The starting design is a nanobody modelled against the helices of large ribosomal subunit protein uL29 from Parachlamydiaceae.

Target sequence: MYKAKDLRDQSLEELEATYDESCRKLFELQNEFRSQKKRENPHEIKHARKDIARLLTVITEKRRGNQNQTNRG

Starting nanobody: QVQLQESGGGLVQAGGSLRLSCAASGRISSFIAYGWFRQAPGKEREFVTAISGSGGSPNYADSVKGRFTISRDNAKNTAYLQMNSLKPEDTAVYYCAGLGYGYDDPDDVYVYWGQGTQVTVSS

Computed backbone of the complex, before any changes:
């Protein structure tokens, strides 16, 4: 699981790569769950969903910061 | 309340090409990612490819790299899978998946699945 403060230390390019991999991970987890072959931990799907939401939040913040070039102390 | 519908499957000779489409319908904003999976007879459903909206490079399974291309059209809420240089081992039911926010829950993402479309590649 990712923490927002750790994500904010990464570059936008790193965050976008992590986001792409996290989307693939969620698709694979949901696929395994639906096939009933790997019903190990339903909380894993919940955690993957939250990781994607956190990534999108930080990516949006960085894009807005770069676009506006606004600094806050 | 969201549905995905695949189309474009069929029978094709080895070495041929097909283009699959996955159209989303229902009350939804644009999907944040699309994926394709496939299931050959007697095998588990396996990952083929995924594309996100972040502008990053699509992900491909090693078995399809260089032959398959995923793309998306956000205005139509549609994803595409261009399959070139098809081989008999590509024979499978192909499933589309979409990752999107719920209509009333902008803090959660959900995975939606299609019904599947058959692709048969003859030798």
């Amino acid at each position: 699981m990712y923490k927002a403060k750790d994500l904010r230390d990464q570059s936008l390019e790193e965050l976008e790569a992590t986001y792409d991999e996290s989307c693939r991970k969620l698709f694979e987890l949901q696929n395994e769950f639906r096939s009933q072959k790997k019903r190990e931990n339903p909380h894993e799907i919940k955690h993957a969903r939250k990781d994607i939401a956190r990534l999108l939040t930080v990516i949006t913040e960085k894009r807005r910061g770069n676009q506006n070039q606004t600094n806050r102390g | 309340q969201v549905q995905l519908q695949e189309s474009g499957g069929g029978l094709v000779q080895a070495g041929g090409s097909l283009r699959l489409s996955c159209a989303a319908s229902g009350r939804i904003s644009s999907f944040i990612a699309y994926g394709w999976f496939r299931q050959a007879p007697g095998k588990e459903r396996e990952f083929v490819t995924a594309i996100s909206g972040s502008g990053g490079s699509p992900n491909y399974a090693d078995s399809v790299k260089g032959r398959f291309t995923i793309s998306r059209d956000n205005a139509k809420n549609t994803a595409y899978l261009q399959m070139n240089s098809l081989k008999p081992e590509d024979t499978a039911v192909y499933y589309c998946a979409g990752l999107g926010y719920g209509y009333d829950d902008p803090d959660d993402v959900y995975v939606y699945w299609g019904q599947g479309t058959q692709v048969t590649v003859s030798s």

Numbering runs sequentially along each chain, not by an antibody scheme. All structures and binding effects here are computed estimates, and none has been tested by experiment.

The nanobody binds with its framework as well as its loops. Its A33, F37, A50, A97, L99 and V111 surround the target's F27. CDR2 meets the target's Y19, D20 and R24, CDR3 reaches across to R49, I52 and L56, and the framework lies against N31 and R34. Each trial mutates the parent sequence, meaning the best design so far.

## Trial 1: positions 50, 99 and 101

A50S/L99V/Y101K leaves predicted binding essentially unchanged. The shorter V99 keeps the target's L26 and F27 but no longer reaches C23 or I52. The binder's S50 still rests on the target's F27, and K101 takes over the tyrosine's contact with target L56. New packing elsewhere, on the target's Y19 and A53, may offset the losses. The starting design remains the parent.

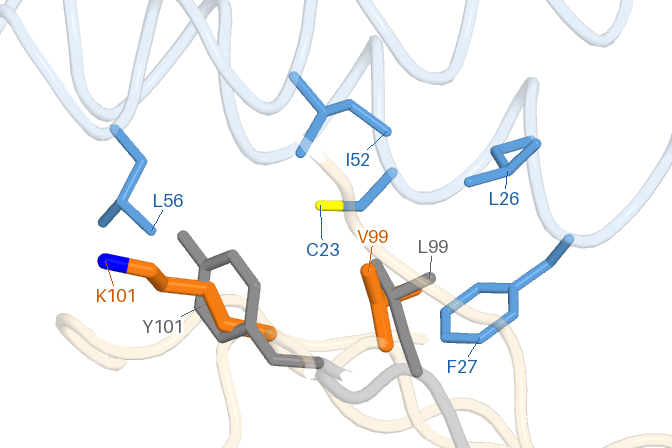
L99V and Y101K near target C23, L26, F27, I52 and L56, with old side chains gray, new ones orange and target residues blue. In every panel, a dashed line is a polar contact in that particular model; the text follows the consensus of the predictions, so the two can differ.

## Trial 2: position 34

With Y34M, the predicted effect is neutral. Tyrosine and methionine both merely graze the target's F27, so the exchange probably has little interface to alter. The mutation is not kept.

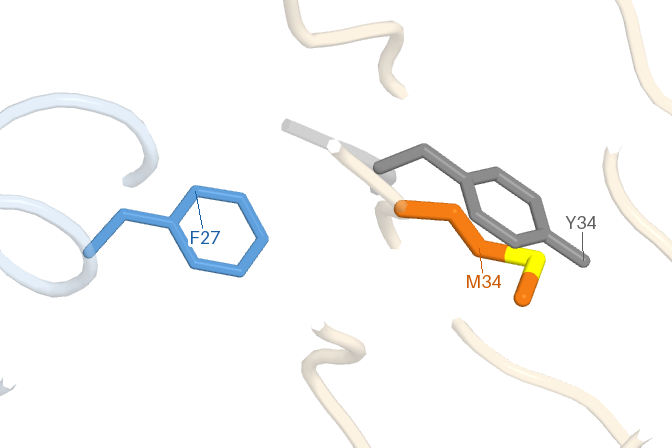
Y34M beside target F27.

## Trial 3: positions 32 and 99

I32F/L99S comes out about level with the parent in the prediction. S99 retains only target F27 from the leucine's hydrophobic patch, and F32 has no lasting contact. The binder's neighbouring F31, however, takes over the backbone hydrogen bond to target Y19 and also rests on L56. This rearrangement may compensate for the smaller side chain at 99. The parent stays.

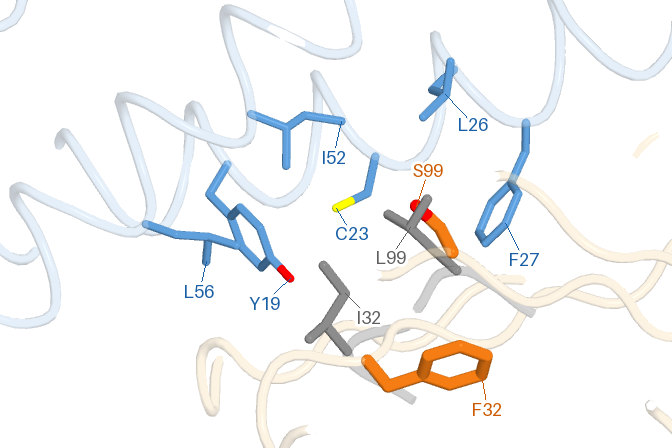
L99S and I32F with target Y19, C23, L26, F27, I52 and L56.

## Trial 4: positions 32, 98 and 101

I32L/G98M/Y101L is superior by the score. Binder position 32 trades its backbone hydrogen bond to target Y19 for packing on L56, a nonpolar partner well suited to leucine. L101 gives up the tyrosine's hold on that same residue, while M98, like the glycine, only brushes target F27. The binder's R45 also adds a hydrogen bond to target N31. No single mutation can take the credit, and all three enter the parent sequence.

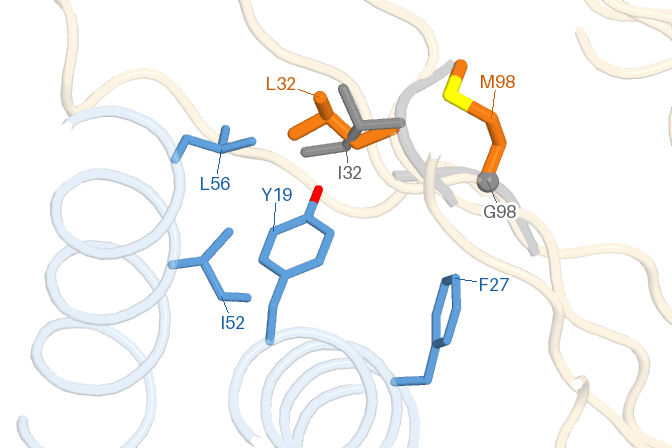
I32L and G98M with target Y19, F27, I52 and L56.

## Trial 5: positions 35 and 107

G35N/D107N falls far behind in the prediction, and no reliable binding pose emerges. In the parent, G35 sits at the edge of target F27, while D107 lies loosely near target R49, K50 and A53. Asparagine may crowd the first site, or losing a negative charge may matter beside the basic second site. The variant is discarded.

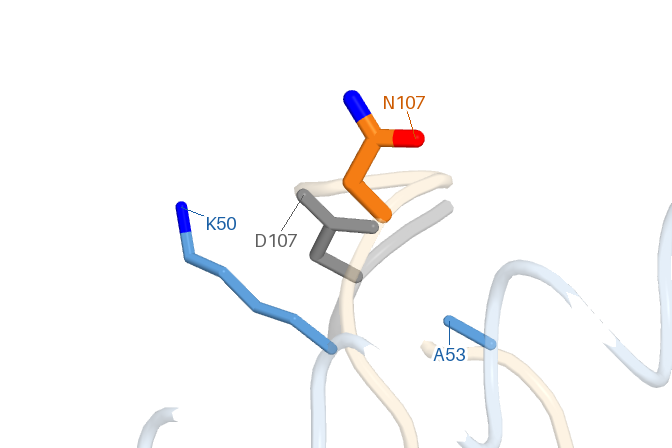
D107N near target K50 and A53.

## Trial 6: positions 32, 33 and 111

Predicted binding is sharply reduced by L32F/A33S/V111I, and the model cannot place the nanobody with confidence. All three positions packed against the target: 32 on L56, 33 on C23 and F27, and 111 on L26, F27 and Q30. Added bulk or a hydroxyl could disturb this largely nonpolar fit, but the cause is unresolved. The parent is retained.

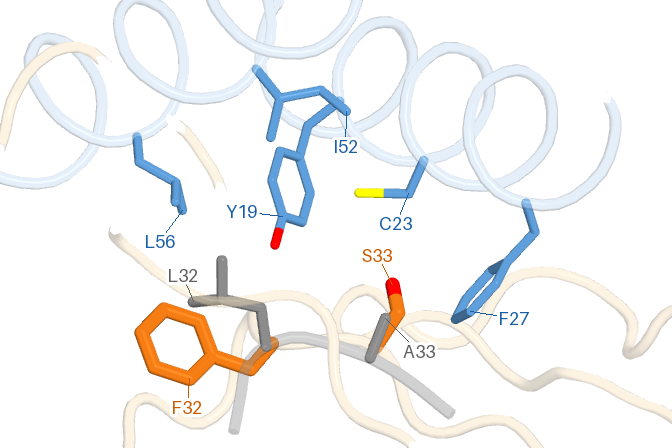
A33S and L32F with target Y19, C23, F27, I52 and L56.

## Trial 7: positions 35, 52 and 53

For G35N/S52D/G53R, the predicted effect is strongly negative, and the pose is uncertain. The binder's S52 had packed on target Y19 and hydrogen-bonded to D20, so aspartate there would bring two negative charges together. G53R adds bulk near target Y19, and G35N appears in a second heavy loss. Any of these could contribute, and none is kept.

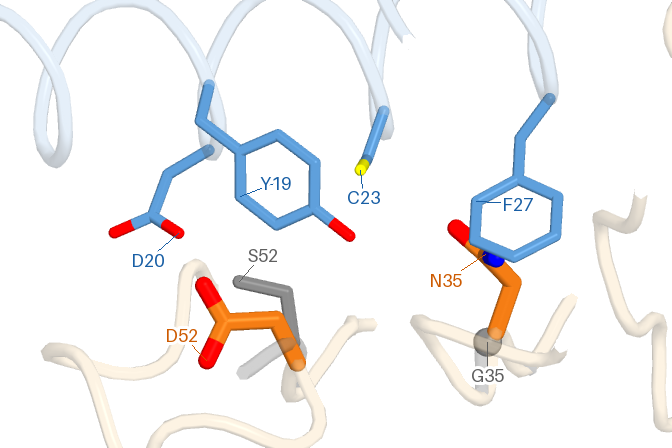
S52D and G35N with target Y19, D20, C23 and F27, the variant laid onto the earlier design's pose.

## Trial 8: positions 59 and 98

N59E/M98W is inferior by the score. The binder's N59 lay against target R24, where glutamate might seem a natural partner, but no dependable pose supports such a pairing. The target's acidic D20 is also nearby, and tryptophan may be too large at 98, where methionine had little contact. The parent stands.

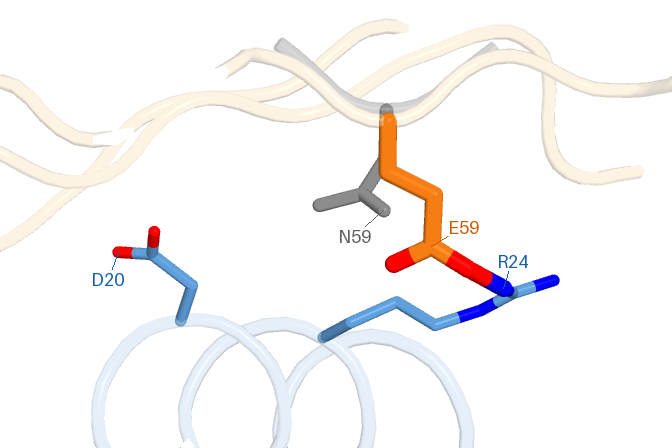
N59E near target D20 and R24.

## Trial 9: positions 52 and 107

S52L/D107L comes out behind in the prediction. The binder's L52 touches target D20 and F27 but cannot make the serine's hydrogen bond, and it leaves Y19. L107 only skims target A53, and the binder's A33 loses target C23. The lost hydrogen bond is a plausible cost, although this pair does not isolate it. Neither mutation is adopted.

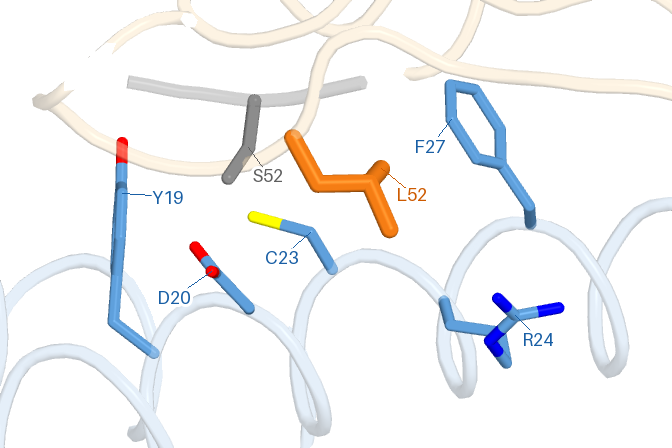
S52L with target Y19, D20, C23, R24 and F27.

## Trial 10: positions 35 and 111

Predicted binding is improved by G35S/V111D. Serine at 35 now packs on target F27, which glycine hardly reached. D111 gives up the valine's contacts with target L26 and F27, but hydrogen-bonds to Q30 and forms salt bridges with R34 and R49. An acid suits this arginine-lined edge of the hydrophobic patch, though either mutation may supply the gain. Both join the parent sequence.

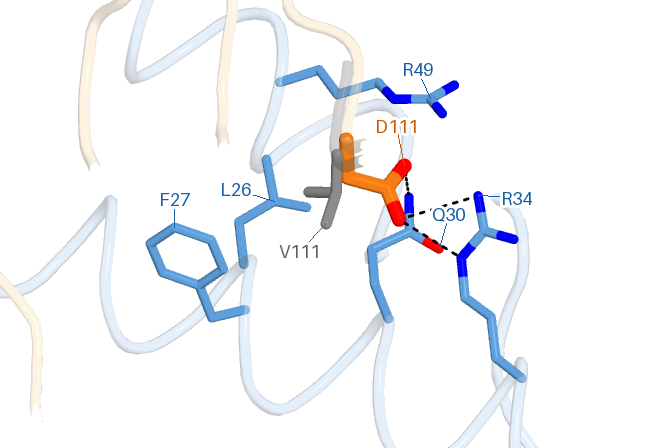
V111D with target L26, F27, Q30, R34 and R49.

## Trial 11: positions 55 and 111

The predicted effect of G55R/D111E is negative. Glutamate keeps the salt bridge to target R49 and packs on L26 and Q30, but loses the R34 bridge and the Q30 hydrogen bond. The binder's R55 reaches target E16 without forming a salt bridge. Side-chain length may therefore matter alongside charge at 111, although G55R could share the blame. The parent is unchanged.

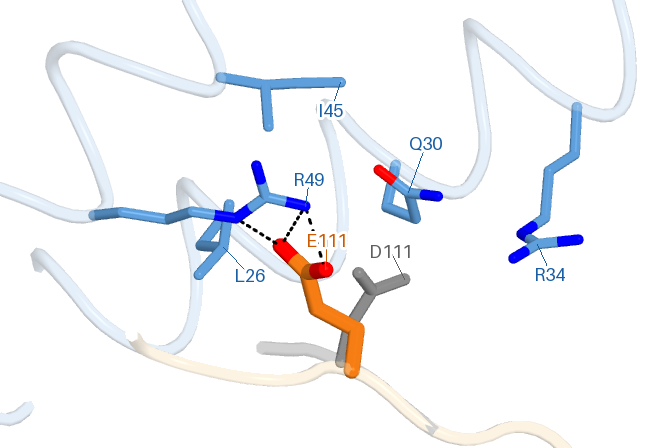
D111E with target L26, Q30, R34, I45 and R49.

## Trial 12: position 108

D108Y comes out ahead in the prediction. The aspartate, which paired with target R49 in the starting design, has no stable contact in the current parent. Tyrosine both packs on R49 and hydrogen-bonds to it, plausibly because an aromatic ring offers arginine a broad surface as well as a polar hydroxyl. The binder also gains a backbone hydrogen bond between its S57 and target D20, and its D107 settles on target A53. This mutation is carried forward.

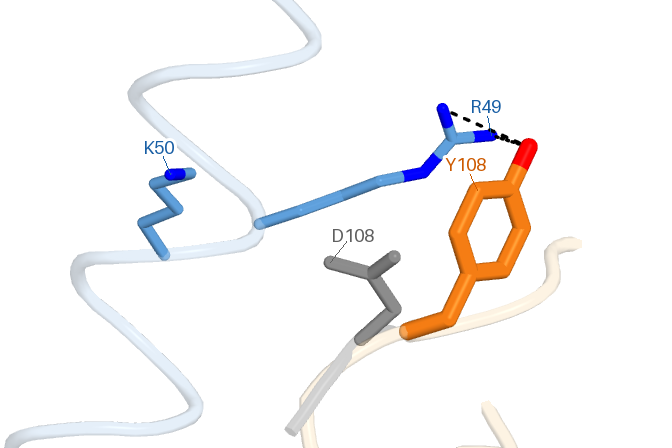
D108Y beside target R49 and K50.

## Trial 13: position 52

S52L on its own is far inferior by the score. Leucine still touches target Y19 and D20, but the hydrogen bond to D20 and the packing on C23 disappear. The binder's nearby A50, S57 and N59 also lose their contacts with target F27, D20 and R24, respectively. A bulky nonpolar residue here appears to unsettle much of CDR2, so serine stays.

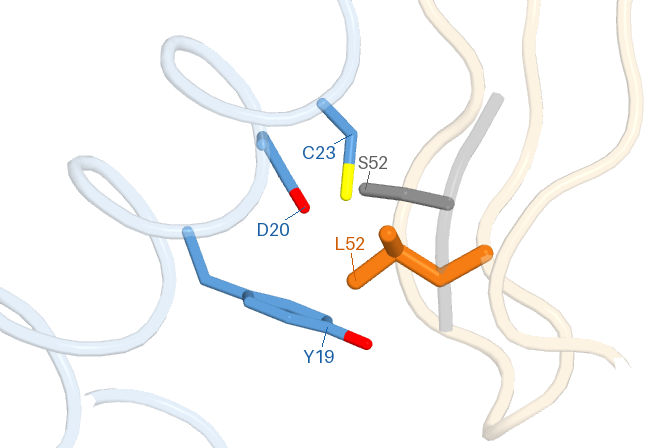
S52L with target Y19, D20 and C23.

## Trial 14: position 97

A97L greatly reduces predicted binding. Both residues pack on target F27, so the extra bulk finds no new partner, while the binder's S57 and D107 lose their contacts with target D20 and A53. The contacts do not fully explain so large a drop, but leucine may overfill the space beside F27 and shift the nanobody. Alanine is retained.

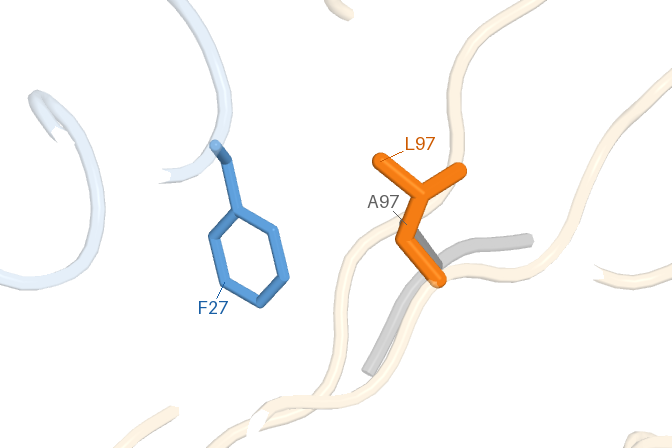
A97L against target F27.

## Trial 15: positions 52, 97 and 101

S52Y/A97L/L101F lands well behind the parent in the prediction, with no trustworthy pose. It includes A97L, already costly alone, and puts a large ring where the binder's serine fitted among target Y19, D20 and C23. L101 had only a marginal contact with target L56, and the effect of changing it cannot be separated. The variant is dropped.

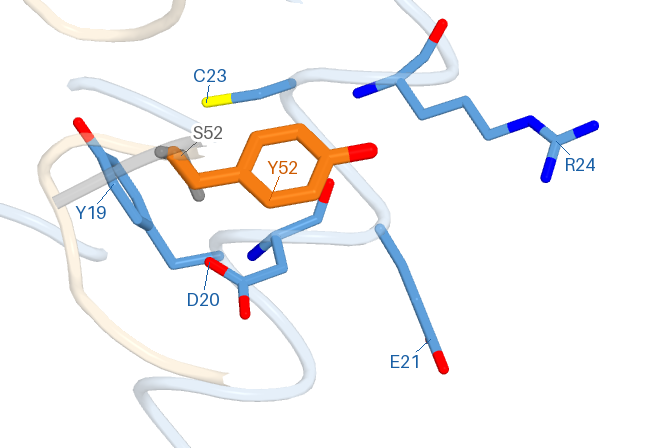
S52Y with target Y19, D20, E21, C23 and R24, the variant laid onto the earlier design's pose.

## Trial 16: positions 55 and 109

Predicted binding is reduced with G55V/V109S. The binder's V109 packed on target L26 and I52 and made a backbone hydrogen bond to R49, whereas serine only grazes R49. The binder's D111 also loses its hydrogen bond to target Q30. Since V55 stays peripheral, losing the nonpolar anchor at 109 is the likelier cause. The parent is kept.

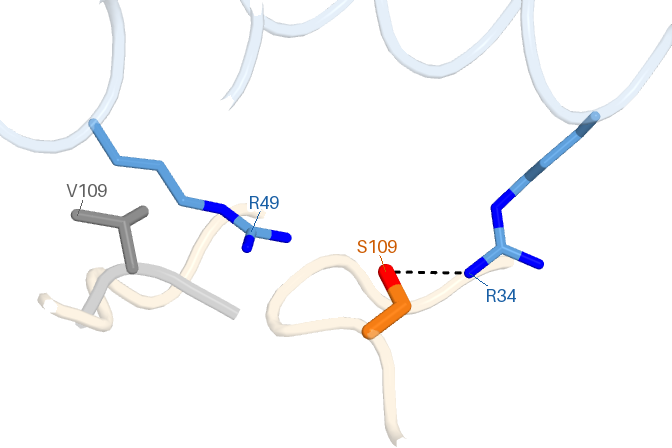
V109S with target R34 and R49, the old binder laid onto the new pose.

## Trial 17: positions 33 and 107

A33P/D107S has a strongly negative predicted effect and yields no convincing pose. The binder's A33 rested on target C23 and F27, and proline could distort the backbone there. Serine at 107 removes a charge and alters the residue resting on target A53. Their contributions cannot be separated, and neither is kept.

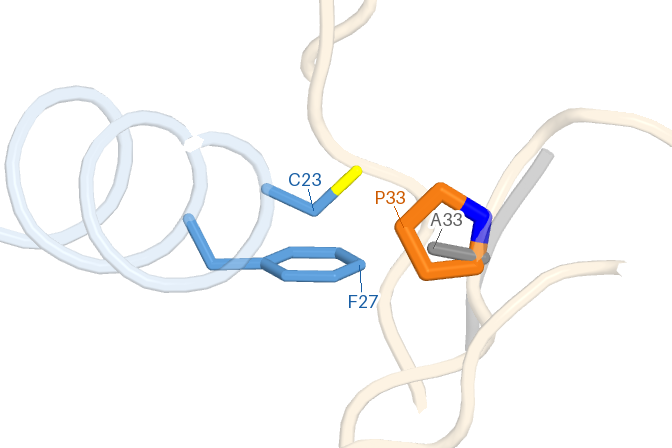
A33P with target C23 and F27, the variant laid onto the earlier design's pose.

## What the target wants

The best design comes from trial 12 and carries I32L/G35S/G98M/Y101L/D108Y/V111D. It is far superior to the start by the score, with moderate confidence in its modelled interface.

Final nanobody: QVQLQESGGGLVQAGGSLRLSCAASGRISSFLAYSWFRQAPGKEREFVTAISGSGGSPNYADSVKGRFTISRDNAKNTAYLQMNSLKPEDTAVYYCAMLGLGYDDPDYVYDYWGQGTQVTVSS

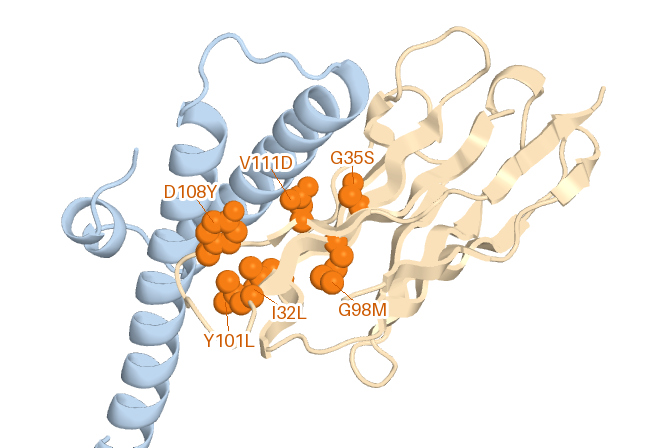
The final complex, with the target pale blue, the binder pale orange and side chains that differ from the start shown as orange spheres.

The predictions favor a close fit around the target's F27, made by the binder's small A33, S35, A50 and A97 together with F37 and L99. Position 99 tolerates smaller residues in the combinations tried. They also favor a small hydrogen-bonding serine at binder position 52, facing target D20, and a nonpolar valine at 109, against target L26 and I52.

On the basic side of the site, the favored binder has aspartate at 111 for target Q30 and R34, and tyrosine at 108 for target R49. Its framework R45 and W113 support the contact around target N31.

The clearest things to avoid are bulky side chains at binder positions 52 and 97, where leucine alone causes a large predicted loss. Asparagine at 35, glutamate at 111, serine at 109 and replacements of A33 or D107 also warrant caution, although each is tested only alongside other mutations.